The starting design, a 94-residue minibinder, lays its second helix across a loop and helix of a universal stress protein from Tindallia sp. MSAO_Bac2.

Target: MKLLVCVDGSKVTEKVLAKTAELVSGCRIDSITLIHVFDKVTFPVLDDGSVQYNEEILDSYNQMNEELLKERNHILEESAKKLKKTGVEPELLLKEGHPARTIISVAEEGAYDLIIIGSRGVSGLKKSLLGSISNAVIQETNVSVMVVK

Starting design: SLMREFKEEVKKIFGKSLEDLIFEAIYDYLTEGEFFDEYIYEVEKGDYTLRFLFHRDEDDKLILTITLLKNGEPLWRLNINLNEGKVISLEKIQ

Predicted starting complex, target first:
Amino acid sequence: MKLLVCVDGSKVTEKVLAKTAELVSGCRIDSITLIHVFDKVTFPVLDDGSVQYNEEILDSYNQMNEELLKERNHILEESAKKLKKTGVEPELLLKEGHPARTIISVAEEGAYDLIIIGSRGVSGLKKSLLGSISNAVIQETNVSVMVVK
Amino acid sequence: SLMREFKEEVKKIFGKSLEDLIFEAIYDYLTEGEFFDEYIYEVEKGDYTLRFLFHRDEDDKLILTITLLKNGEPLWRLNINLNEGKVISLEKIQ
Repeated sequence: MKLLVCVDGSKVTEKVLAKTAELVSGCRIDSITLIHVFDKVTFPVLDDGSVQYNEEILDSYNQMNEELLKERNHILEESAKKLKKTGVEPELLLKEGHPARTIISVAEEGAYDLIIIGSRGVSGLKKSLLGSISNAVIQETNVSVMVVK
Repeated sequence: SLMREFKEEVKKIFGKSLEDLIFEAIYDYLTEGEFFDEYIYEVEKGDYTLRFLFHRDEDDKLILTITLLKNGEPLWRLNINLNEGKVISLEKIQ
């Protein structure tokens, strides 16, 4: 069984990794890939733009992105440490793109048997048992999906 | 323009430009909120709230909805496609 495990560094990620470890102990798992997908965020232009304003904000935004890239790789590395106790060494993938589309593309192109993804709660607006990313993954691929709550 | 009017009102109320407040909200989202399906960042001054809602539309695009409220009632709403950094709409509600 070939697993694609979606991680994001949240408290849900710890539950995802714990469930993954349970599967490894109870099932024959041939490979694990840990994937972290982050969305493209472009600082918005609200009008014609001031050259001075745009330059300072863009520099700060670029510095922020460099720091975040280090944190995203750290999420994958720490997740891998938690799974090394199972005896299965995970492959690590960091991807920039639309989260659901990227997860589906990787799962299908890599011929994965199971996608393991966390459910996200709704903050401040509506109750939801499934986040839009996990719901889109379930709806838009034939690969089996396990949602961890 | 309507955008200029909104930016001037935000600066008058909060003492910071809308662009600076957007940067702060995006920073907070990318460090704390990215893992949530929906995420809210708010700034309050007196009776006013500037609410930054990070969410996804039907096409899985990342949308930032900015609402200026007075005593819980919306006055302005700005929608941004955050993947592309482009304004979708701006409306004055009252």

That binder helix covers the target's hydrophobic Phe43, Leu46, Tyr61, Met64 and Leu68, while binder Leu82 and Gly85 form backbone hydrogen bonds with target Thr42 and Val45. All structures and outcomes here are computed, with no experiment behind them. Substituted residues are always the binder's, and their partners the target's. Each mutant is compared with the working design, the best so far.

What happens with glutamate 34 to isoleucine, phenylalanine 35 to lysine and leucine 62 to arginine? Glu34 salt-bridges Arg72, Phe35 contacts Asp8 and His36, and Leu62 grazes Asp39 and Val41.

Result: Predicted affinity decreases sharply. Arg62 pairs with Asp39, apparently too little to offset losing the Arg72 bridge and the ring's contacts.

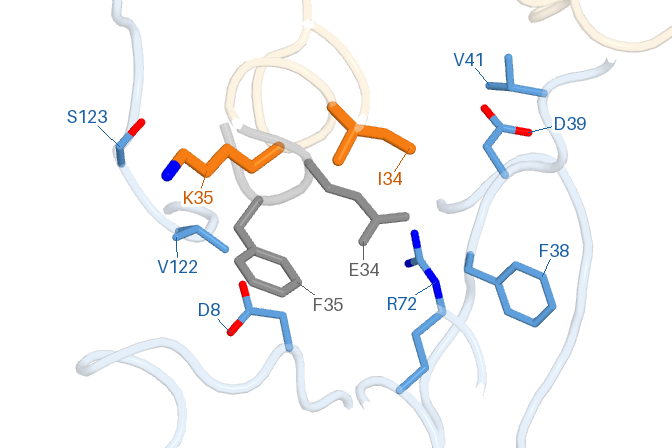
Phenylalanine 35 to lysine and glutamate 34 to isoleucine (old gray, new orange), with target Asp8, Arg72 and Val122 (blue). Throughout, dashed lines are the polar contacts of just the one model drawn; a bond that most other predictions lack is treated as absent in the text.

How about leucine 30 to phenylalanine and leucine 53 to tyrosine? Leu30 touches Leu68; Leu53 has no lasting partner.

Result: Predicted binding is unchanged, although Phe30 adds Val41 and Met64. More contact is not automatically better.

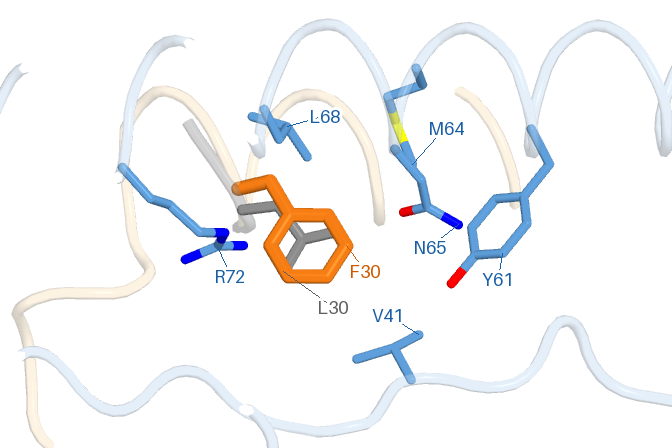
Leucine 30 to phenylalanine, with target Val41, Met64 and Leu68.

What of phenylalanine 35 to tyrosine, beside Asp8 and His36, with leucine 82 to valine, beside Val41?

Result: The pair is computed to be neutral. Tyr35 meets Arg120 and Ile133 instead, while Val82 preserves the old contacts.

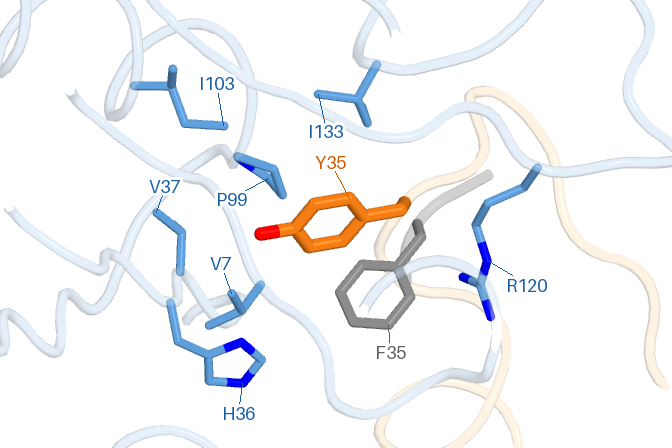
Phenylalanine 35 to tyrosine, old binder overlaid on the new pose, with target His36, Arg120 and Ile133.

How do isoleucine 26 to leucine and phenylalanine 36 to tyrosine fare? The old residues touch Phe43 and Ser123, respectively.

Result: Predicted affinity increases, and both enter the working design. Each keeps its partner, so the contacts leave the gain unexplained.

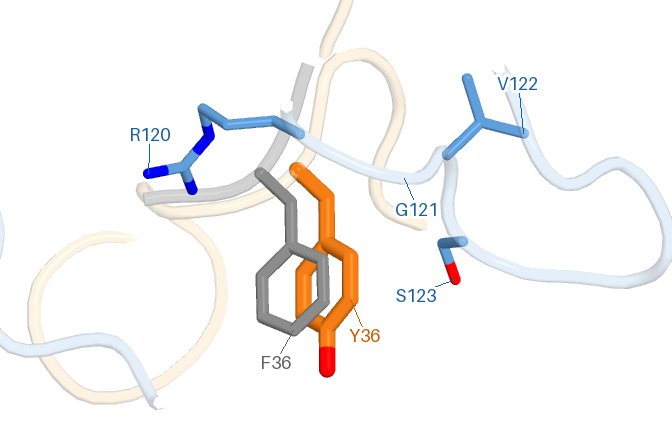
Phenylalanine 36 to tyrosine, with target Arg120 and Ser123.

What follows phenylalanine 23 to leucine and aspartate 59 to proline? Phe23 lies against Phe43, Ile57, Ser60 and Tyr61; Asp59 skims His98 and Arg101.

Result: Predicted binding holds steady. Leu23 retains Phe43 and Tyr61, perhaps the partners that matter most, and Pro59 reaches Ala136.

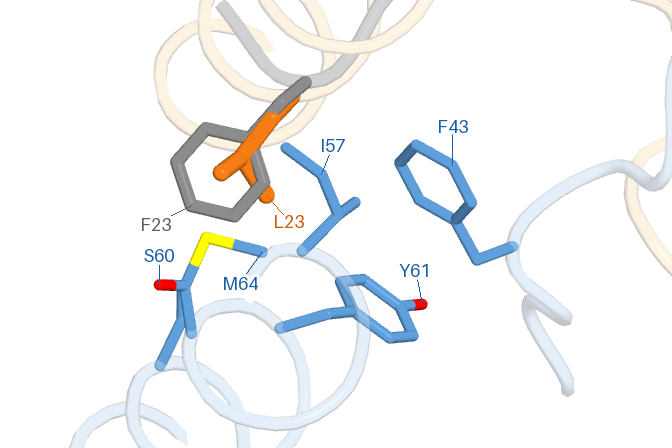
Phenylalanine 23 to leucine, with target Phe43 and Tyr61.

And arginine 4 to glutamine with aspartate 59 to leucine? Arg4 brushes Asp48, as Asp59 does His98 and Arg101.

Result: The mutant is about level by the score. Neither new residue engages firmly, suggesting that both positions are peripheral here.

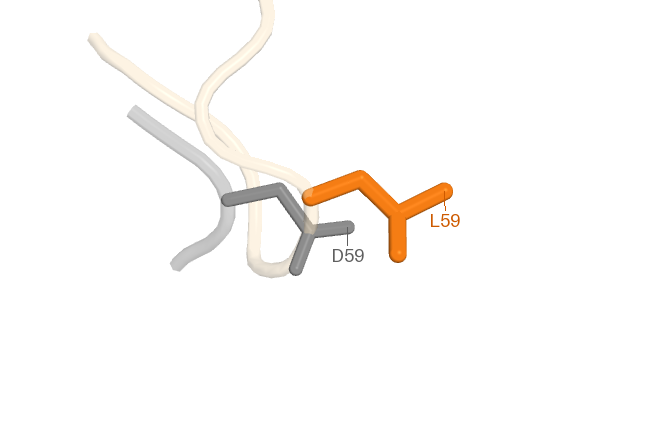
Aspartate 59 to leucine, with no target residue near enough to draw.

What comes of tyrosine 36 to phenylalanine and leucine 62 to tyrosine? Tyr36 rests on Ser123; Leu62 grazes Asp39 and Val41.

Result: Predicted binding is reduced. Phe36 leaves Ser123, and Tyr62 meets Val41. Either the missing hydroxyl at 36 or the added bulk at 62 could be responsible.

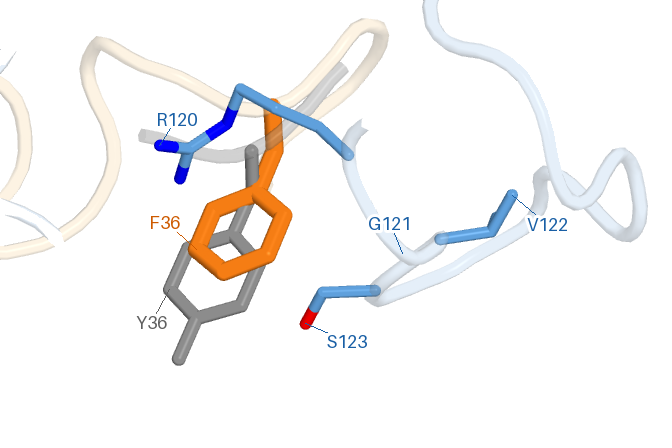
Tyrosine 36 to phenylalanine, with target Arg120 and Ser123.

What about phenylalanine 23 to glycine and aspartate 37 to glutamate? Phe23 covers the Phe43 patch; Asp37 touches Val122 and Gly131 and hydrogen-bonds to Ser132.

Result: This mutant is less likely to bind, by the model. Gly23 scarcely reaches Phe43, and Glu37 loses the Ser132 bonds. Uncovering hydrophobic surface probably contributes.

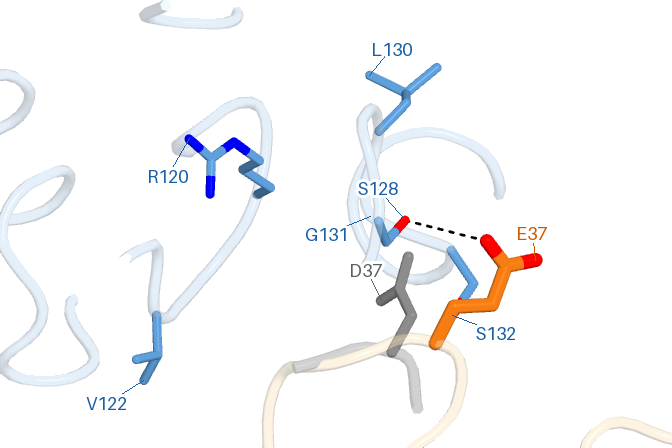
Aspartate 37 to glutamate, with target Leu130, Gly131 and Ser132.

Where do leucine 30 to methionine and aspartate 37 to threonine lead? Leu30 now touches Val41 and Leu68, while Asp37 bonds to Ser132.

Result: Predicted binding is improved, and both are carried forward. Met30 adds Tyr61 and Met64, and Thr37 trades Ser132 for a backbone bond with Gly131. Flexible methionine may suit this hydrophobic surface, though neither substitution is tried alone.

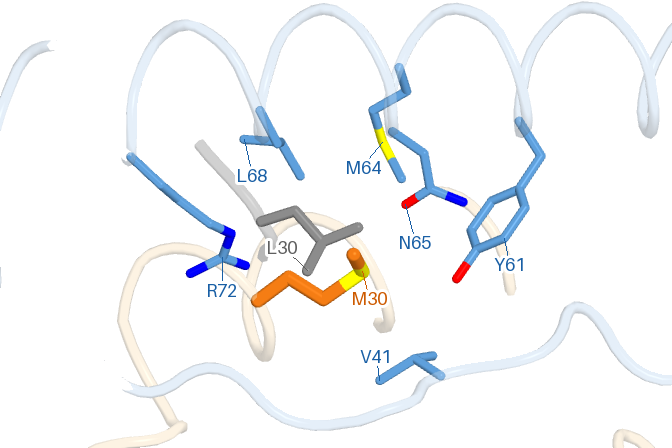
Leucine 30 to methionine, with target Val41, Tyr61, Met64 and Leu68.

What is the effect of phenylalanine 23 to leucine, tyrosine 27 to histidine and glutamate 38 to arginine? Phe23 covers the Phe43 patch, Tyr27 touches Met64, and Glu38 meets Leu129 and Leu130.

Result: Predicted affinity stays about the same. Leu23 keeps most partners, His27 keeps Met64 and Arg38 keeps Leu130, which may explain the tolerance.

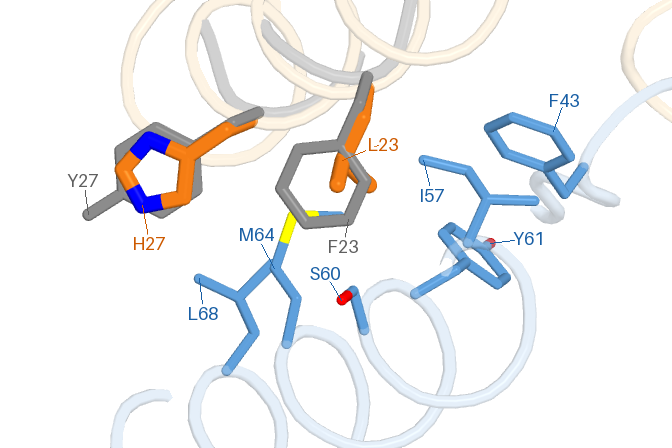
Phenylalanine 23 to leucine and tyrosine 27 to histidine, with target Phe43 and Met64.

How does phenylalanine 35 to leucine combine with leucine 62 to tyrosine? Phe35 contacts Asp8 and Arg120 and shares a backbone bond with Ile133; Leu62 touches Asp39.

Result: The combination is computed to be strongly unfavorable. Leu35 bonds to Arg120 instead of Ile133, Tyr62 meets Val41, and binder Tyr29 loses target Asp39 and Val41. The ring at 62 may displace Tyr29, or position 35 may need its own.

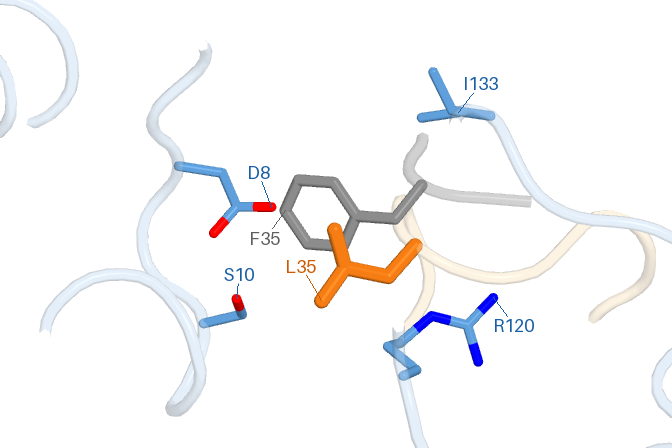
Phenylalanine 35 to leucine, with target Asp8, Arg120 and Ile133.

What do phenylalanine 23 to tyrosine, glutamate 32 to asparagine and isoleucine 40 to threonine do? Phe23 covers the Phe43 patch, Glu32 salt-bridges Arg120, and Ile40 touches Lys127 and Leu129.

Result: Predicted affinity decreases. Tyr23 gains hydrogen bonds to Ser60, but Asn32 loses the bridge and Thr40 makes only glancing contact, losses that plausibly dominate.

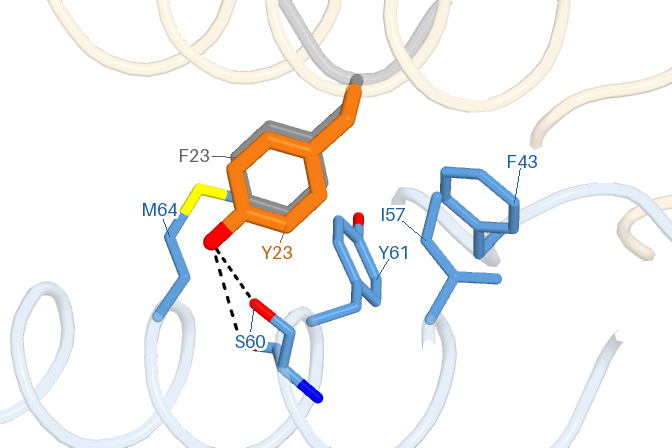
Phenylalanine 23 to tyrosine, with target Phe43 and Ser60.

What about aspartate 28 to phenylalanine and glutamate 38 to aspartate? Asp28 has no lasting partner; Glu38 lies along Leu129 and Leu130.

Result: The mutant is far inferior by the score. The binder shifts, Phe28 finds no partner, and Asp38 leaves both leucines. Since arginine is tolerated at 38, length may matter more than charge.

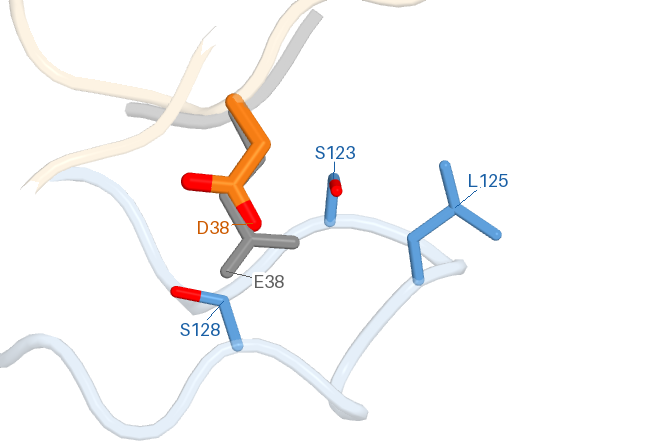
Glutamate 38 to aspartate, old binder overlaid on the new pose, with target Ser123, Leu125 and Ser128.

How do isoleucine 22 to valine and tyrosine 39 to glutamate fare? Ile22 spans Phe43, Pro44 and Leu46; Tyr39 lacks a consistent partner.

Result: Predicted binding is reduced. Glu39 bonds to Ser123, but Val22 loses Leu46, possibly because it is one carbon too short.

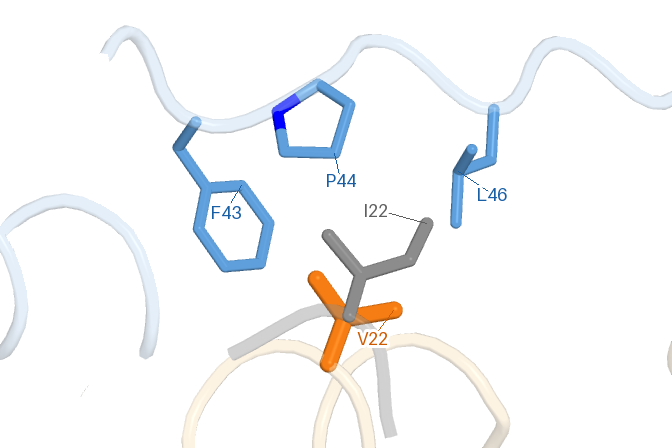
Isoleucine 22 to valine, with target Phe43, Pro44 and Leu46.

What follows phenylalanine 23 to leucine, glutamate 34 to methionine and leucine 82 to alanine? Phe23 covers the Phe43 patch, Glu34 contacts Phe38 and Asp39 and bridges to Arg72, and Leu82 touches Val41.

Result: The mutant is more likely to bind, by the model, and becomes the working design. Leu23 keeps its hydrophobic partners, Met34 keeps Phe38 and Asp39, and Ala82 keeps only its Thr42 backbone bond. Removing a negative charge beside target Asp39 may outweigh the lost bridge, though no substitution is isolated.

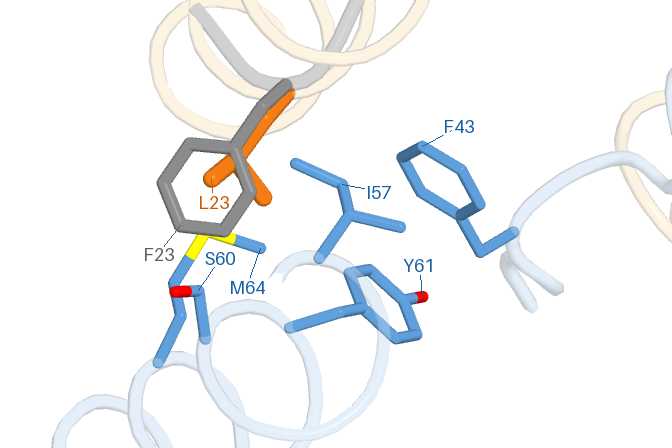
Phenylalanine 23 to leucine, with target Phe43, Ile57, Tyr61 and Met64.

What of arginine 4 to aspartate, leucine 26 to isoleucine and glycine 85 to methionine? Arg4 now hydrogen-bonds to Asp48, Leu26 touches Val41, Phe43 and Tyr61, and Gly85 pairs with Val45.

Result: Predicted affinity decreases greatly. Asp4 disengages, Ile26 loses Tyr61, and Met85 lies against Thr42, Phe43 and Pro44 without the Val45 bond. Charge repulsion and disrupted backbone pairing are plausible causes.

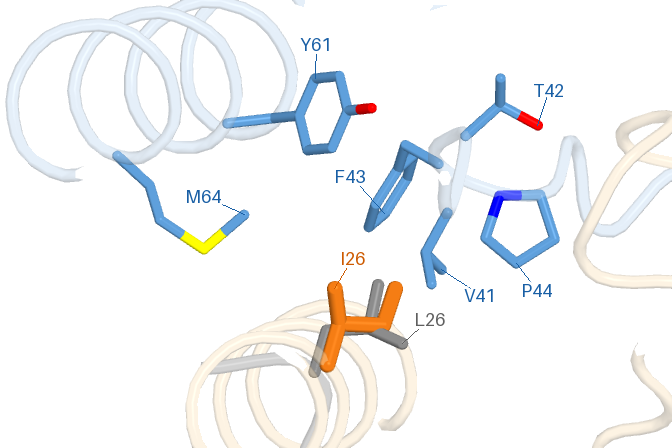
Leucine 26 to isoleucine, with target Val41, Phe43 and Tyr61.

What happens with aspartate 20 to alanine, leucine 26 to histidine and leucine 62 to phenylalanine? Asp20 brushes Ile57, Leu26 touches Val41, Phe43 and Tyr61, and Leu62 skims Asp39 through Val41.

Result: Predicted binding is markedly reduced. His26 loses Tyr61, Phe62 presses against Asp39 and Val41, and binder Tyr29 loses its Asp39 bond. Polarity at 26 or crowding at 62 may be responsible.

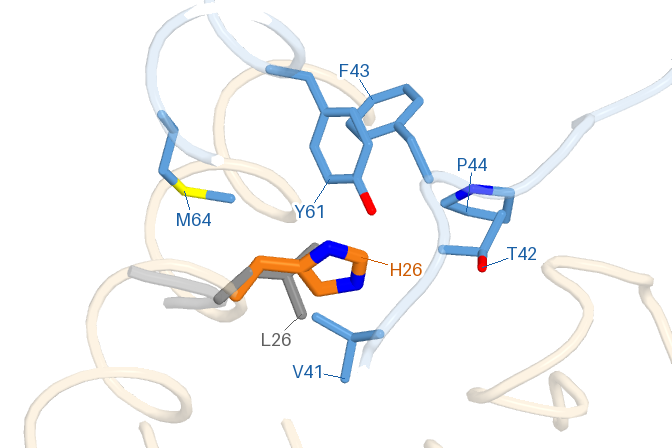
Leucine 26 to histidine, with target Val41, Phe43 and Tyr61.

The best design carries Leu23, Leu26, Met30, Met34, Tyr36, Thr37 and Ala82. It is far superior to the start by the score, with a confidently predicted interface.

Final design: SLMREFKEEVKKIFGKSLEDLILEALYDYMTEGMFYTEYIYEVEKGDYTLRFLFHRDEDDKLILTITLLKNGEPLWRLNINANEGKVISLEKIQ

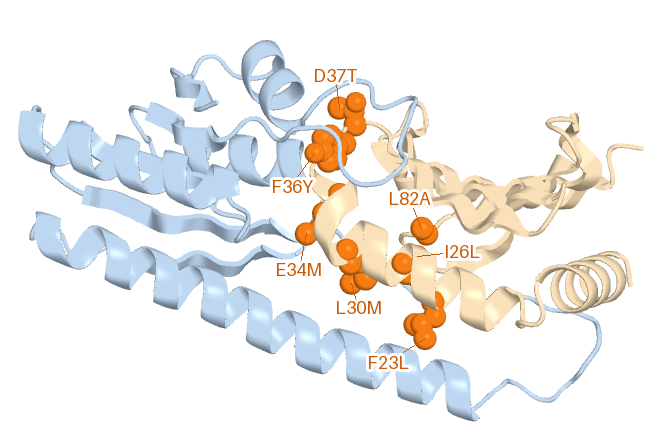
The final complex, target pale blue and binder pale orange, with substituted side chains as orange spheres.

The predictions favor a hydrophobic helix face over target Val41, Phe43, Tyr61, Met64 and Leu68: binder Ile22, leucine or phenylalanine at 23, Leu26 and Met30. Further along the binder, they favor Met34, an aromatic ring at 35, Tyr36, Thr37 and a long side chain at 38. They also favor keeping binder Tyr29 bonded to target Asp39, binder Glu32 paired with target Arg120, and the backbones of binder 82 and Gly85 bonded to target Thr42 and Val45.

They discourage glycine at binder position 23, histidine at 26, shorter side chains at 22 or 38, an acid at 4, and added bulk at 62 or 85. Because every mutant combines substitutions, each of these preferences remains an inference.